# A nanobody against the HigA antidote protein

The starting design is a 124-residue nanobody that sits on a HigA family addiction module antidote protein from Pseudomonadota, mainly through CDR2 and CDR3.

Target sequence: MRTLGYVTPGDVLREEFLEPLAISGRQLARDIGVAPNRISQLLKGERSVTAETALLLAKRFETSPEFWLNLQNSHDLEKARDKLSASGLSFPEWGPHSSVL

Starting nanobody: QVQLQESGGGLEQAGDSLRLSCAASGLTPSFYADGWFRQAPGKEREFVAYISRRGALIYYTNSVKGRFTISRDNAKNTVYLQMNSLKPEDTAVYYCARQERYDGYDRPELYDYWGQGTQVTVSS

Computed backbone of the complex, before any changes:
Amino acid sequence: MRTLGYVTPGDVLREEFLEPLAISGRQLARDIGVAPNRISQLLKGERSVTAETALLLAKRFETSPEFWLNLQNSHDLEKARDKLSASGLSFPEWGPHSSVL
Amino acid sequence: QVQLQESGGGLEQAGDSLRLSCAASGLTPSFYADGWFRQAPGKEREFVAYISRRGALIYYTNSVKGRFTISRDNAKNTVYLQMNSLKPEDTAVYYCARQERYDGYDRPELYDYWGQGTQVTVSS
Repeated sequence: MRTLGYVTPGDVLREEFLEPLAISGRQLARDIGVAPNRISQLLKGERSVTAETALLLAKRFETSPEFWLNLQNSHDLEKARDKLSASGLSFPEWGPHSSVL
Repeated sequence: QVQLQESGGGLEQAGDSLRLSCAASGLTPSFYADGWFRQAPGKEREFVAYISRRGALIYYTNSVKGRFTISRDNAKNTVYLQMNSLKPEDTAVYYCARQERYDGYDRPELYDYWGQGTQVTVSS
């Protein structure tokens, strides 16, 4: 995970929420009413956070839904930037924090 | 009910290093993240750095990336900002801040508690 230089929403879910609360992926799936495979794929970085999932996680853990969606966007942008930069492209810095304008 | 107190500010020369501390006291919530902001005279308070409770999320503003390092010691309920390779442009009052609900990171209104600030002055 860390060797890629960017964080997935699943990494955050594991490290900031599940591990500190001693909650398994299966228990989370029960708590929010989704199939366990959806949680396991999210934790593995194989599934994107959808708006529905963001709302369910926000309710369960008292975050904003935007917290989860912004993590997904940041991950997707860094992944795409890495791929395109490997082909020789470069990109400007947008805004004061390299955030969306 | 959290109180934040910054310390470690001072007068430095360009190229020097300085470490700021932010001690939190009061009840520790289940979820929180901490940030550093700074405000130069006549300017808006601007984001500097962010760290989540477990350190899984760390962000920096572009102008400090590679020079500043945010860290935390949860046993001491303290967040640090190590500032290396200081520049005159880093001159500001530095504030630590805490959010008790994970949201965004780079806007002051996202934070629930603020320290009083510590002055950092960097001369050329």

Numbering runs sequentially along each chain, without an antibody scheme. CDR2 residues Ser52 to Ala56 surround the target's helical Glu16 with hydrogen bonds. The nanobody's Phe31, Leu57 and Tyr102 cover a nonpolar surface that includes target Phe17, Leu21 and Phe67, while Tyr102 and Asp103 hydrogen-bond to Ser64 in a target loop.

However plausible, all structures and binding effects here are computed predictions, not measurements. Each trial makes replacements in the parent, the best nanobody so far, which changes only when a variant ranks better.

## 1. What does Arg54Leu do?

It brings a predicted gain and becomes the parent. Like arginine, leucine hydrogen-bonds through its backbone to target Glu16 and rests against Glu16 and Pro20. A nonpolar side chain may suit the proline ring better, though the unchanged contacts do not establish why.

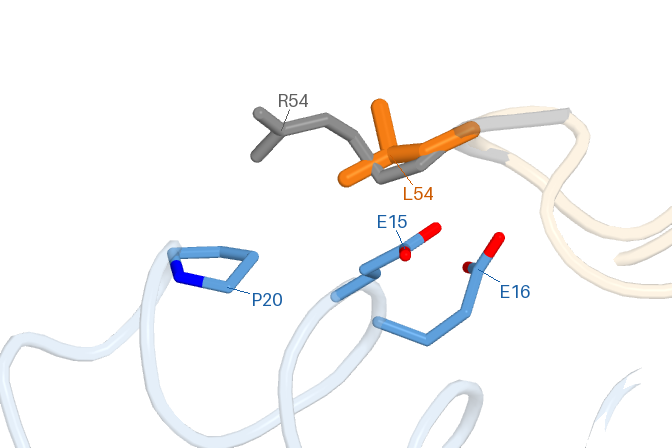
Arg54Leu, with the old side chain gray, the new one orange, and target Glu15, Glu16 and Pro20 blue. These views use one predicted model apiece and draw its polar contacts as dashes; the text follows the consensus of the predictions, so the two can differ.

## 2. How does Ser52Asp fare?

It ranks far worse. Serine hydrogen-bonds to target Glu16, whereas the variant cannot be placed reliably on the target. Aspartate probably removes a hydrogen-bond donor and sets one negative charge against another.

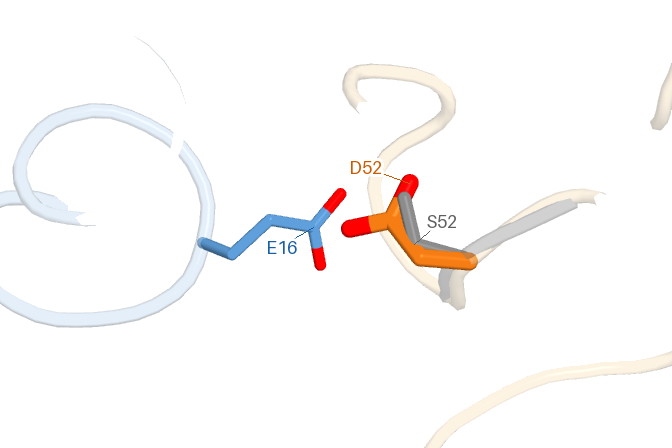
Ser52Asp laid onto the parent's pose, beside target Glu16.

## 3. What follows from Ser30Arg + Arg53Ser + Leu54Ala + Asp103Ser?

The modelled interface deteriorates. In a shifted pose, Arg30 reaches target Leu21 and Ser53 bonds to target Glu16. However, Ala54 no longer reaches target Pro20, and Ser103 gives up aspartate's hydrogen bond to target Ser64. These losses may outweigh the additions.

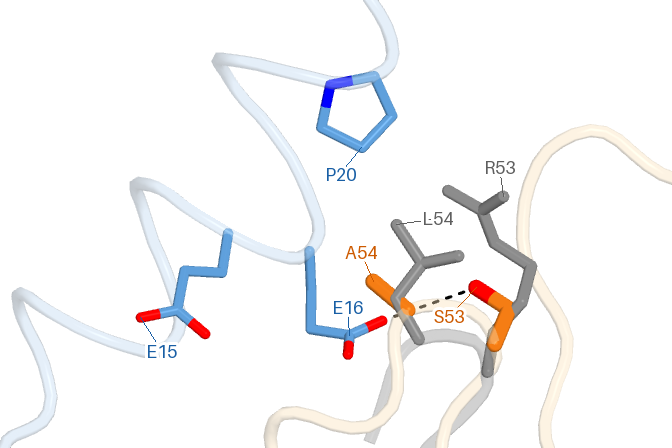
Leu54Ala and Arg53Ser near target Glu15, Glu16 and Pro20.

## 4. Where does Phe31Glu + Tyr102Val + Gly104Ala rank?

Far worse than the parent, with no dependable pose. Phe31 normally lies against target Phe17 and Leu21, and Tyr102 against target Phe17, Thr63 and Phe67. Exchanging these rings for a charge and a short branch plausibly undermines the nonpolar packing, although no replacement is tested separately.

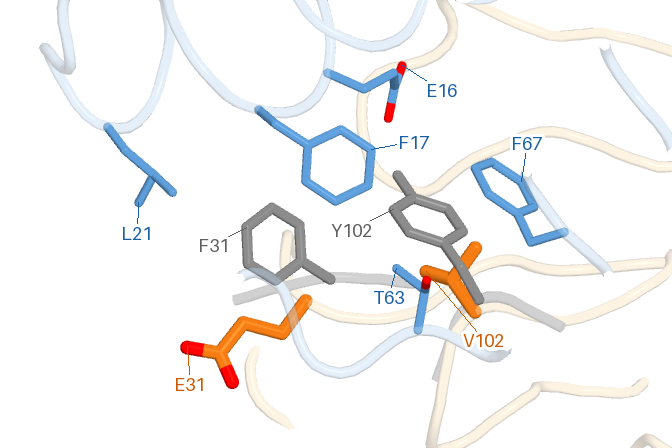
Tyr102Val and Phe31Glu with target Glu16, Phe17, Leu21, Thr63 and Phe67.

## 5. What is the effect of Phe31Ile + Tyr59Gln + Asp103His?

A large predicted loss. Ile31 only grazes target Phe17 and Phe61, Gln59 loses tyrosine's light contacts, and His103 lacks the hydrogen bond to target Ser64. All three loops loosen, so the cause may be shared.

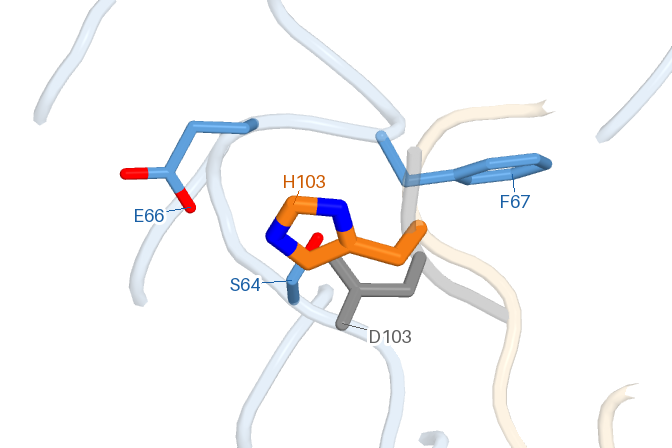
Asp103His beside target Ser64, Glu66 and Phe67.

## 6. How does Leu54Arg + Asp103Asn + Gly104Tyr compare?

It is predicted to weaken binding greatly. Yet Arg54 keeps leucine's contacts, Asn103 still bonds to target Ser64, and Tyr104 adds packing against target Glu66 and Asn70. Undoing the first trial probably contributes, but the contacts do not explain so large a drop.

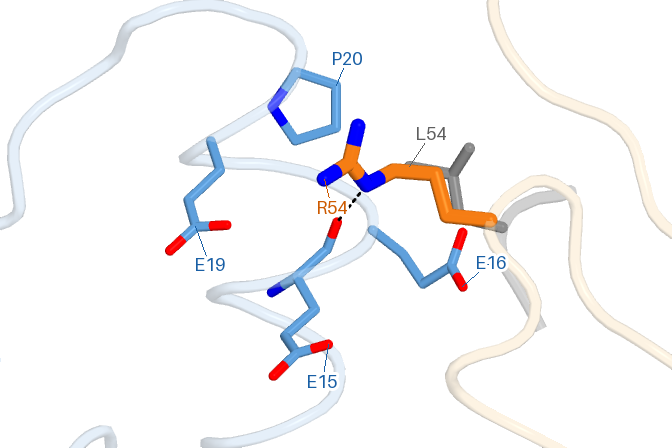
Leu54Arg with target Glu15, Glu16, Glu19 and Pro20.

## 7. What does Arg53Ser do alone?

The ranking is essentially unchanged, and the parent keeps Arg53. Arginine hydrogen-bonds to the backbone of target Glu16, and serine also bonds to that residue. The long, positive side chain therefore seems dispensable.

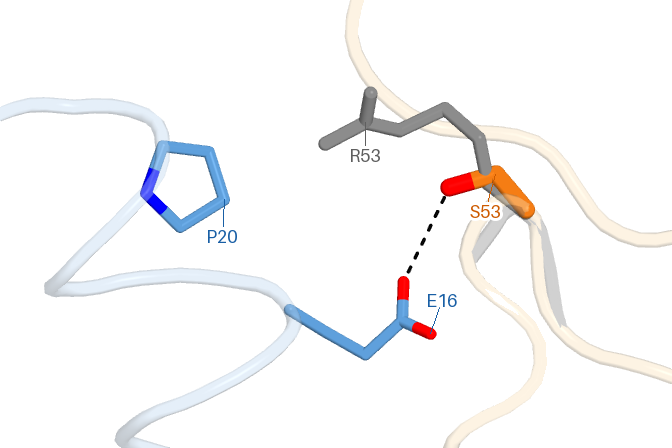
Arg53Ser beside target Glu16 and Pro20.

## 8. What happens with Arg53Ser + Leu54Ala + Gly104Asp?

The variant ranks worse. Ser53 holds target Glu16 and Asp104 gains a hydrogen bond to target Asn70, but Ala54 again loses target Pro20. Since Arg53Ser alone is neutral, suspicion falls on the shortened side chain at 54 or the added negative charge at 104.

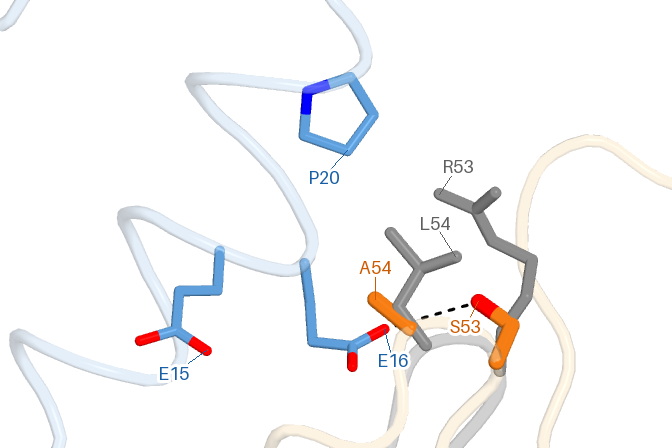
Leu54Ala and Arg53Ser alongside target Glu15, Glu16 and Pro20.

## 9. How does the interface respond to Tyr50Trp + Ser52Thr + Gly104Tyr?

It deteriorates in the model. Trp50 meets target Phe67 more fully, Thr52 preserves the bond to target Glu16, and Tyr104 reaches target Glu66. The pose moves, perhaps to accommodate the bulk, but the individual contacts offer no clear cause.

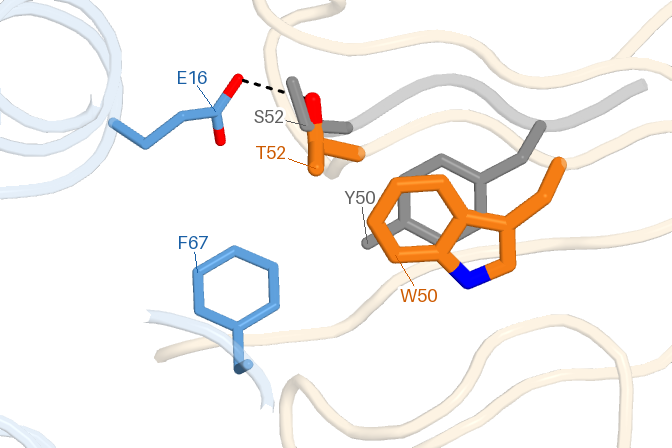
Ser52Thr and Tyr50Trp with target Glu16 and Phe67.

## 10. What comes of Ser52Asn + Arg101Lys + Asp103Trp?

The predicted loss is large, and no reliable pose emerges. In the parent, Ser52 and Asp103 hydrogen-bond to target Glu16 and Ser64, respectively. Larger side chains may not fit these sites, though their effects cannot be separated from that of Lys101.

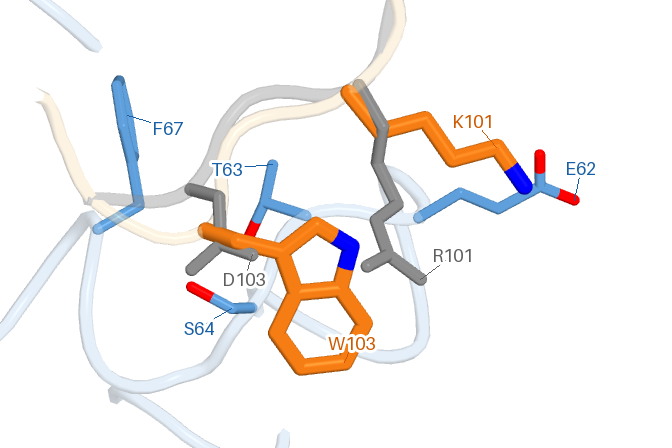
Asp103Trp and Arg101Lys laid onto the parent's pose, near target Glu62, Thr63, Ser64 and Phe67.

## 11. How does Arg53Ser + Leu54Ser + Asp103Asn + Pro108Glu fare?

It ranks far worse, and its placement is uncertain. Losing Leu54's packing against target Pro20 or altering Asp103 beside target Ser64 could be responsible. Pro108 has no stable target contact, but replacing a rigid proline might change the shape of CDR3.

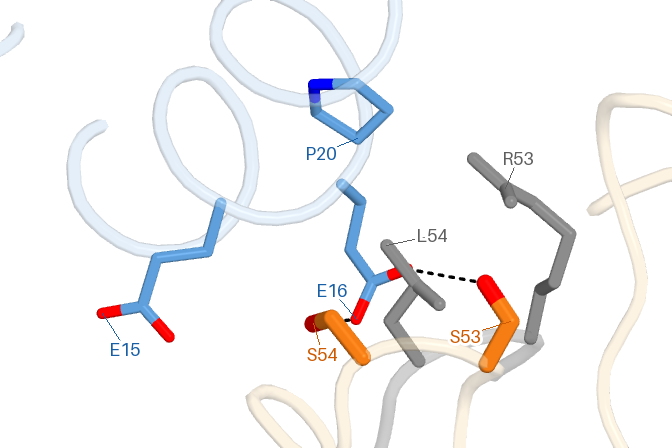
Leu54Ser and Arg53Ser near target Glu15, Glu16 and Pro20.

## 12. What is predicted for Ala56Arg?

It is predicted to weaken binding sharply. Arginine retains alanine's contacts and adds salt bridges to target Asp11 and Glu15. However, the nanobody shifts, Ser52 loses its packing against target Glu16, and framework Asn62 loses its packing against target Glu93. The disturbed fit may cost more than the charge pairs return.

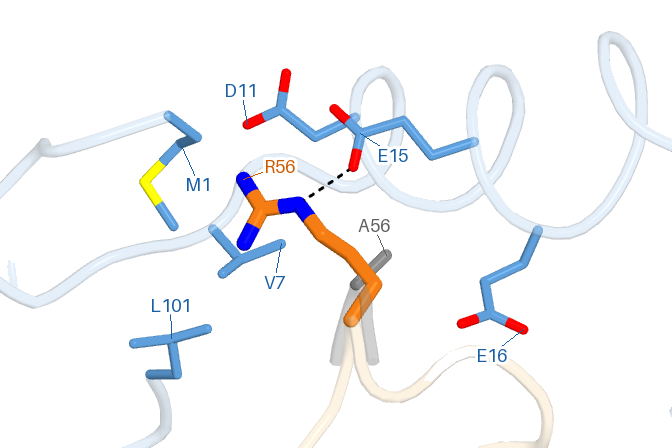
Ala56Arg among target residues including Asp11, Glu15 and Glu16.

## 13. What does Ser52Tyr + Tyr59Phe + Tyr102Phe + Asp103Glu do?

The modelled interface deteriorates severely. Positions 52 and 102 both stop hydrogen-bonding to target Glu16, Glu103 merely brushes target Ser64, and Phe59 only skims target Ser74. In the altered pose, Arg53 forms a salt bridge with target Glu16, apparently too little compensation for the lost bonds.

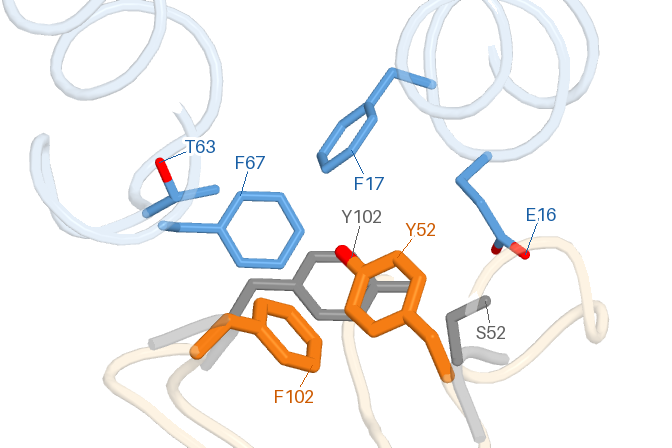
Tyr102Phe and Ser52Tyr with target Glu16, Phe17, Thr63 and Phe67.

## 14. Where does Leu54Val + Arg101Tyr + Gly104Val rank?

Worse than the parent. Tyr101 extends arginine's contact with target Glu62 to Thr63 and Ser64, and Val104 meets target Glu66, but Val54 falls short of target Pro20. This echoes the alanine variants and suggests that reach matters at 54, although none isolates the effect.

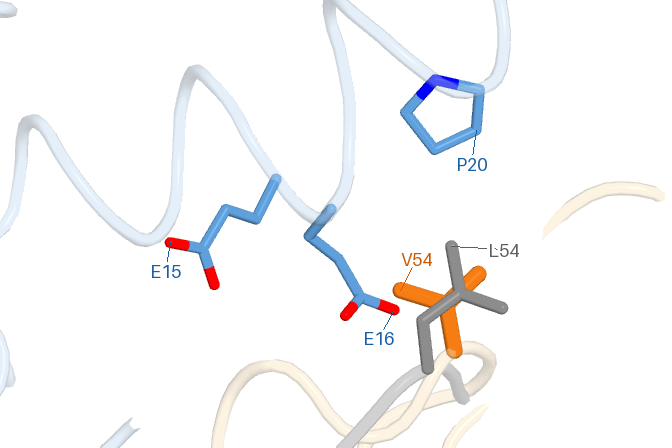
Leu54Val beside target Glu15, Glu16 and Pro20.

## 15. What follows from Arg53Ser + Tyr102Leu + Gly104Tyr?

The modelled interface improves, and all three replacements enter the parent. Leu102 gives up tyrosine's hydrogen bond to target Glu16 but keeps the packing against target Phe17, Thr63 and Phe67 and the backbone pairing with Ser64. Ser53 bonds to target Glu16, and Tyr104 lies against target Glu66 and Asn70, where glycine offered little.

Arg53Ser alone is neutral, so the CDR3 pair is the likelier source. Neither earns sole credit, and Tyr104 also appears in earlier losses.

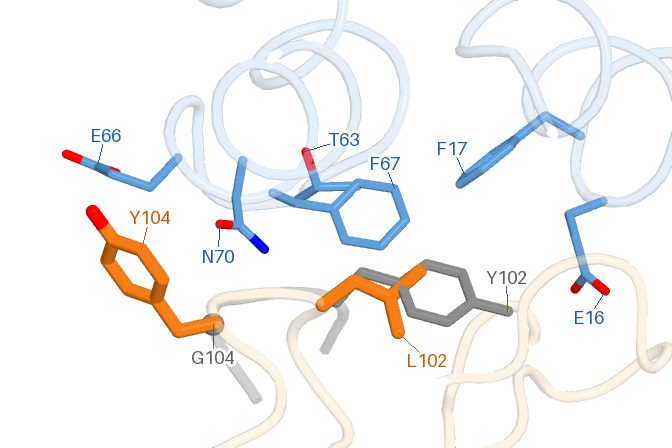
Tyr102Leu and Gly104Tyr with target Glu16, Phe17, Thr63, Glu66, Phe67 and Asn70.

## 16. What is the effect of Tyr59Asn?

It produces a large predicted loss. Tyrosine rests against target Ser74, whereas asparagine finds no lasting partner. The pose shifts and Leu57 leaves target Val12, suggesting that the ring helps seat CDR2 in this particular parent.

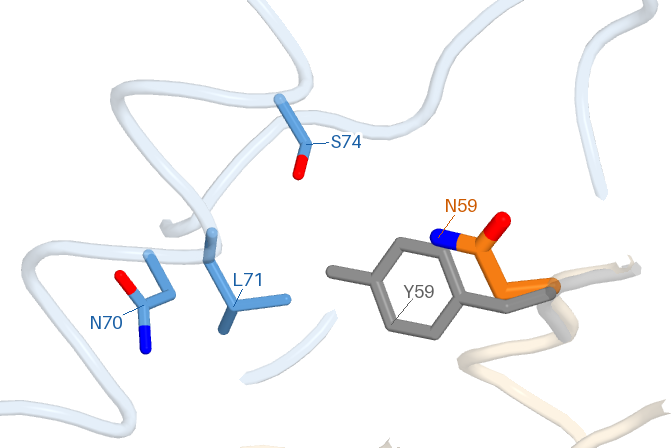
Tyr59Asn near target Asn70, Leu71 and Ser74.

## 17. How does Pro29Ser compare?

It ranks about level with the parent and is not carried forward. Neither proline nor serine steadily touches the target, which fits the neutral result. A new contact between Tyr105 and target Asn70 brings no evident benefit.

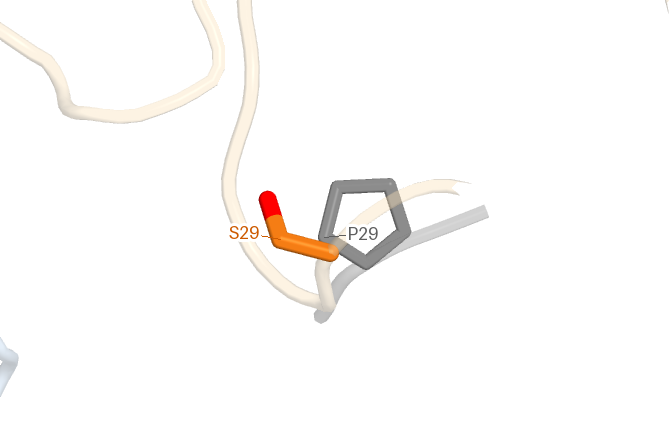
Pro29Ser, with no target residue close enough to be drawn.

## 18. What is predicted for Asp103Thr?

Binding is predicted to weaken greatly, and no trustworthy pose remains. Aspartate hydrogen-bonds to target Ser64 despite the nearby negative charge of target Glu66. Threonine removes that repulsion, but its branched shape may be unable to reproduce aspartate's fit.

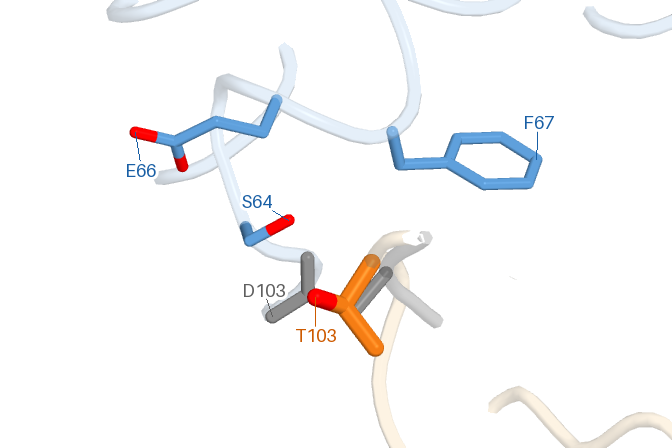
Asp103Thr laid onto the parent's pose, beside target Ser64, Glu66 and Phe67.

## 19. What happens with Ser30Arg + Tyr59Asn + Arg101Lys + Tyr105Ser?

The combination yields a predicted gain and becomes the parent. Arg30 gains contact with target Leu21, Lys101 keeps arginine's contact with target Thr63, and Ser105 loses a glancing one with target Asn70.

CDR2 now engages the target's N-terminal segment: Asn59 and Leu57 meet target Leu4, and Ile58 pairs backbones with target Arg2. Meanwhile, Gly55 loses its bond to target Glu16 and Leu57 leaves target Val12. The new arrangement may explain why Tyr59Asn, so costly alone, is tolerated here, but no single replacement can be credited.

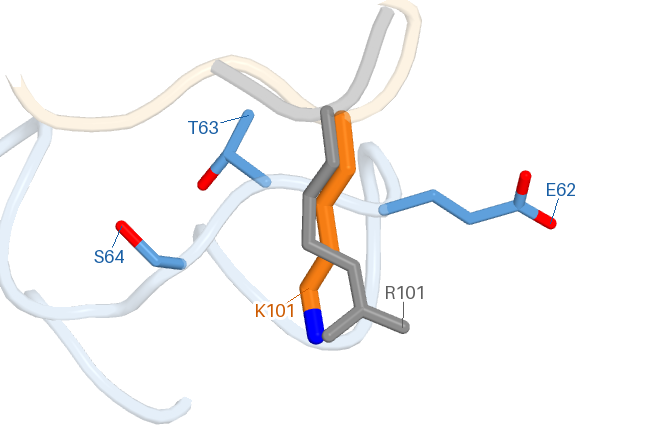
Arg101Lys with target Glu62, Thr63 and Ser64.

## The best design and what the target wants

Trial 19 gives the best design, which ranks far better than the start and has a confidently predicted interface. It carries Ser30Arg + Arg53Ser + Arg54Leu + Tyr59Asn + Arg101Lys + Tyr102Leu + Gly104Tyr + Tyr105Ser.

Final nanobody: QVQLQESGGGLEQAGDSLRLSCAASGLTPRFYADGWFRQAPGKEREFVAYISSLGALINYTNSVKGRFTISRDNAKNTVYLQMNSLKPEDTAVYYCARQEKLDYSDRPELYDYWGQGTQVTVSS

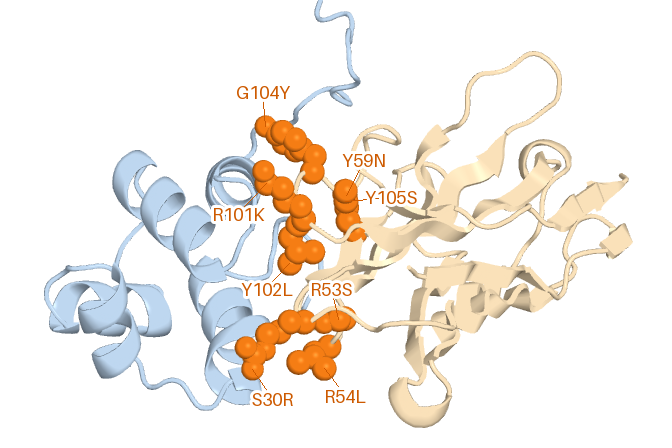
The final complex, with the target pale blue, the nanobody pale orange and side chains that differ from the start as orange spheres.

The predictions favor a CDR2 that cups target Glu16 with hydrogen bonds, using a small serine donor at 52, serine or arginine at 53, and a compact alanine at 56. At 54 they favor leucine, nonpolar and long enough to reach target Pro20.

They also favor hydrophobic side chains at 31, 57 and 102, here phenylalanine and two leucines, over target Phe17, Leu21, Phe67 and Leu71. Aspartate is preferred at 103, facing target Ser64: every variant replacing it ranks lower, though only threonine is tested alone. Arg30, Tyr104 and backbone pairing with the target's N-terminal segment extend the interface, with support only from combinations.

The predictions argue against negative charge at 52, arginine at 56, and Tyr59Asn on its own. Less directly, they disfavor bulk at 52, shortening Leu54 and removing the Phe31 ring. Added contacts, even salt bridges, appear to be worth little if they disturb the fit around target Glu16 and Ser64.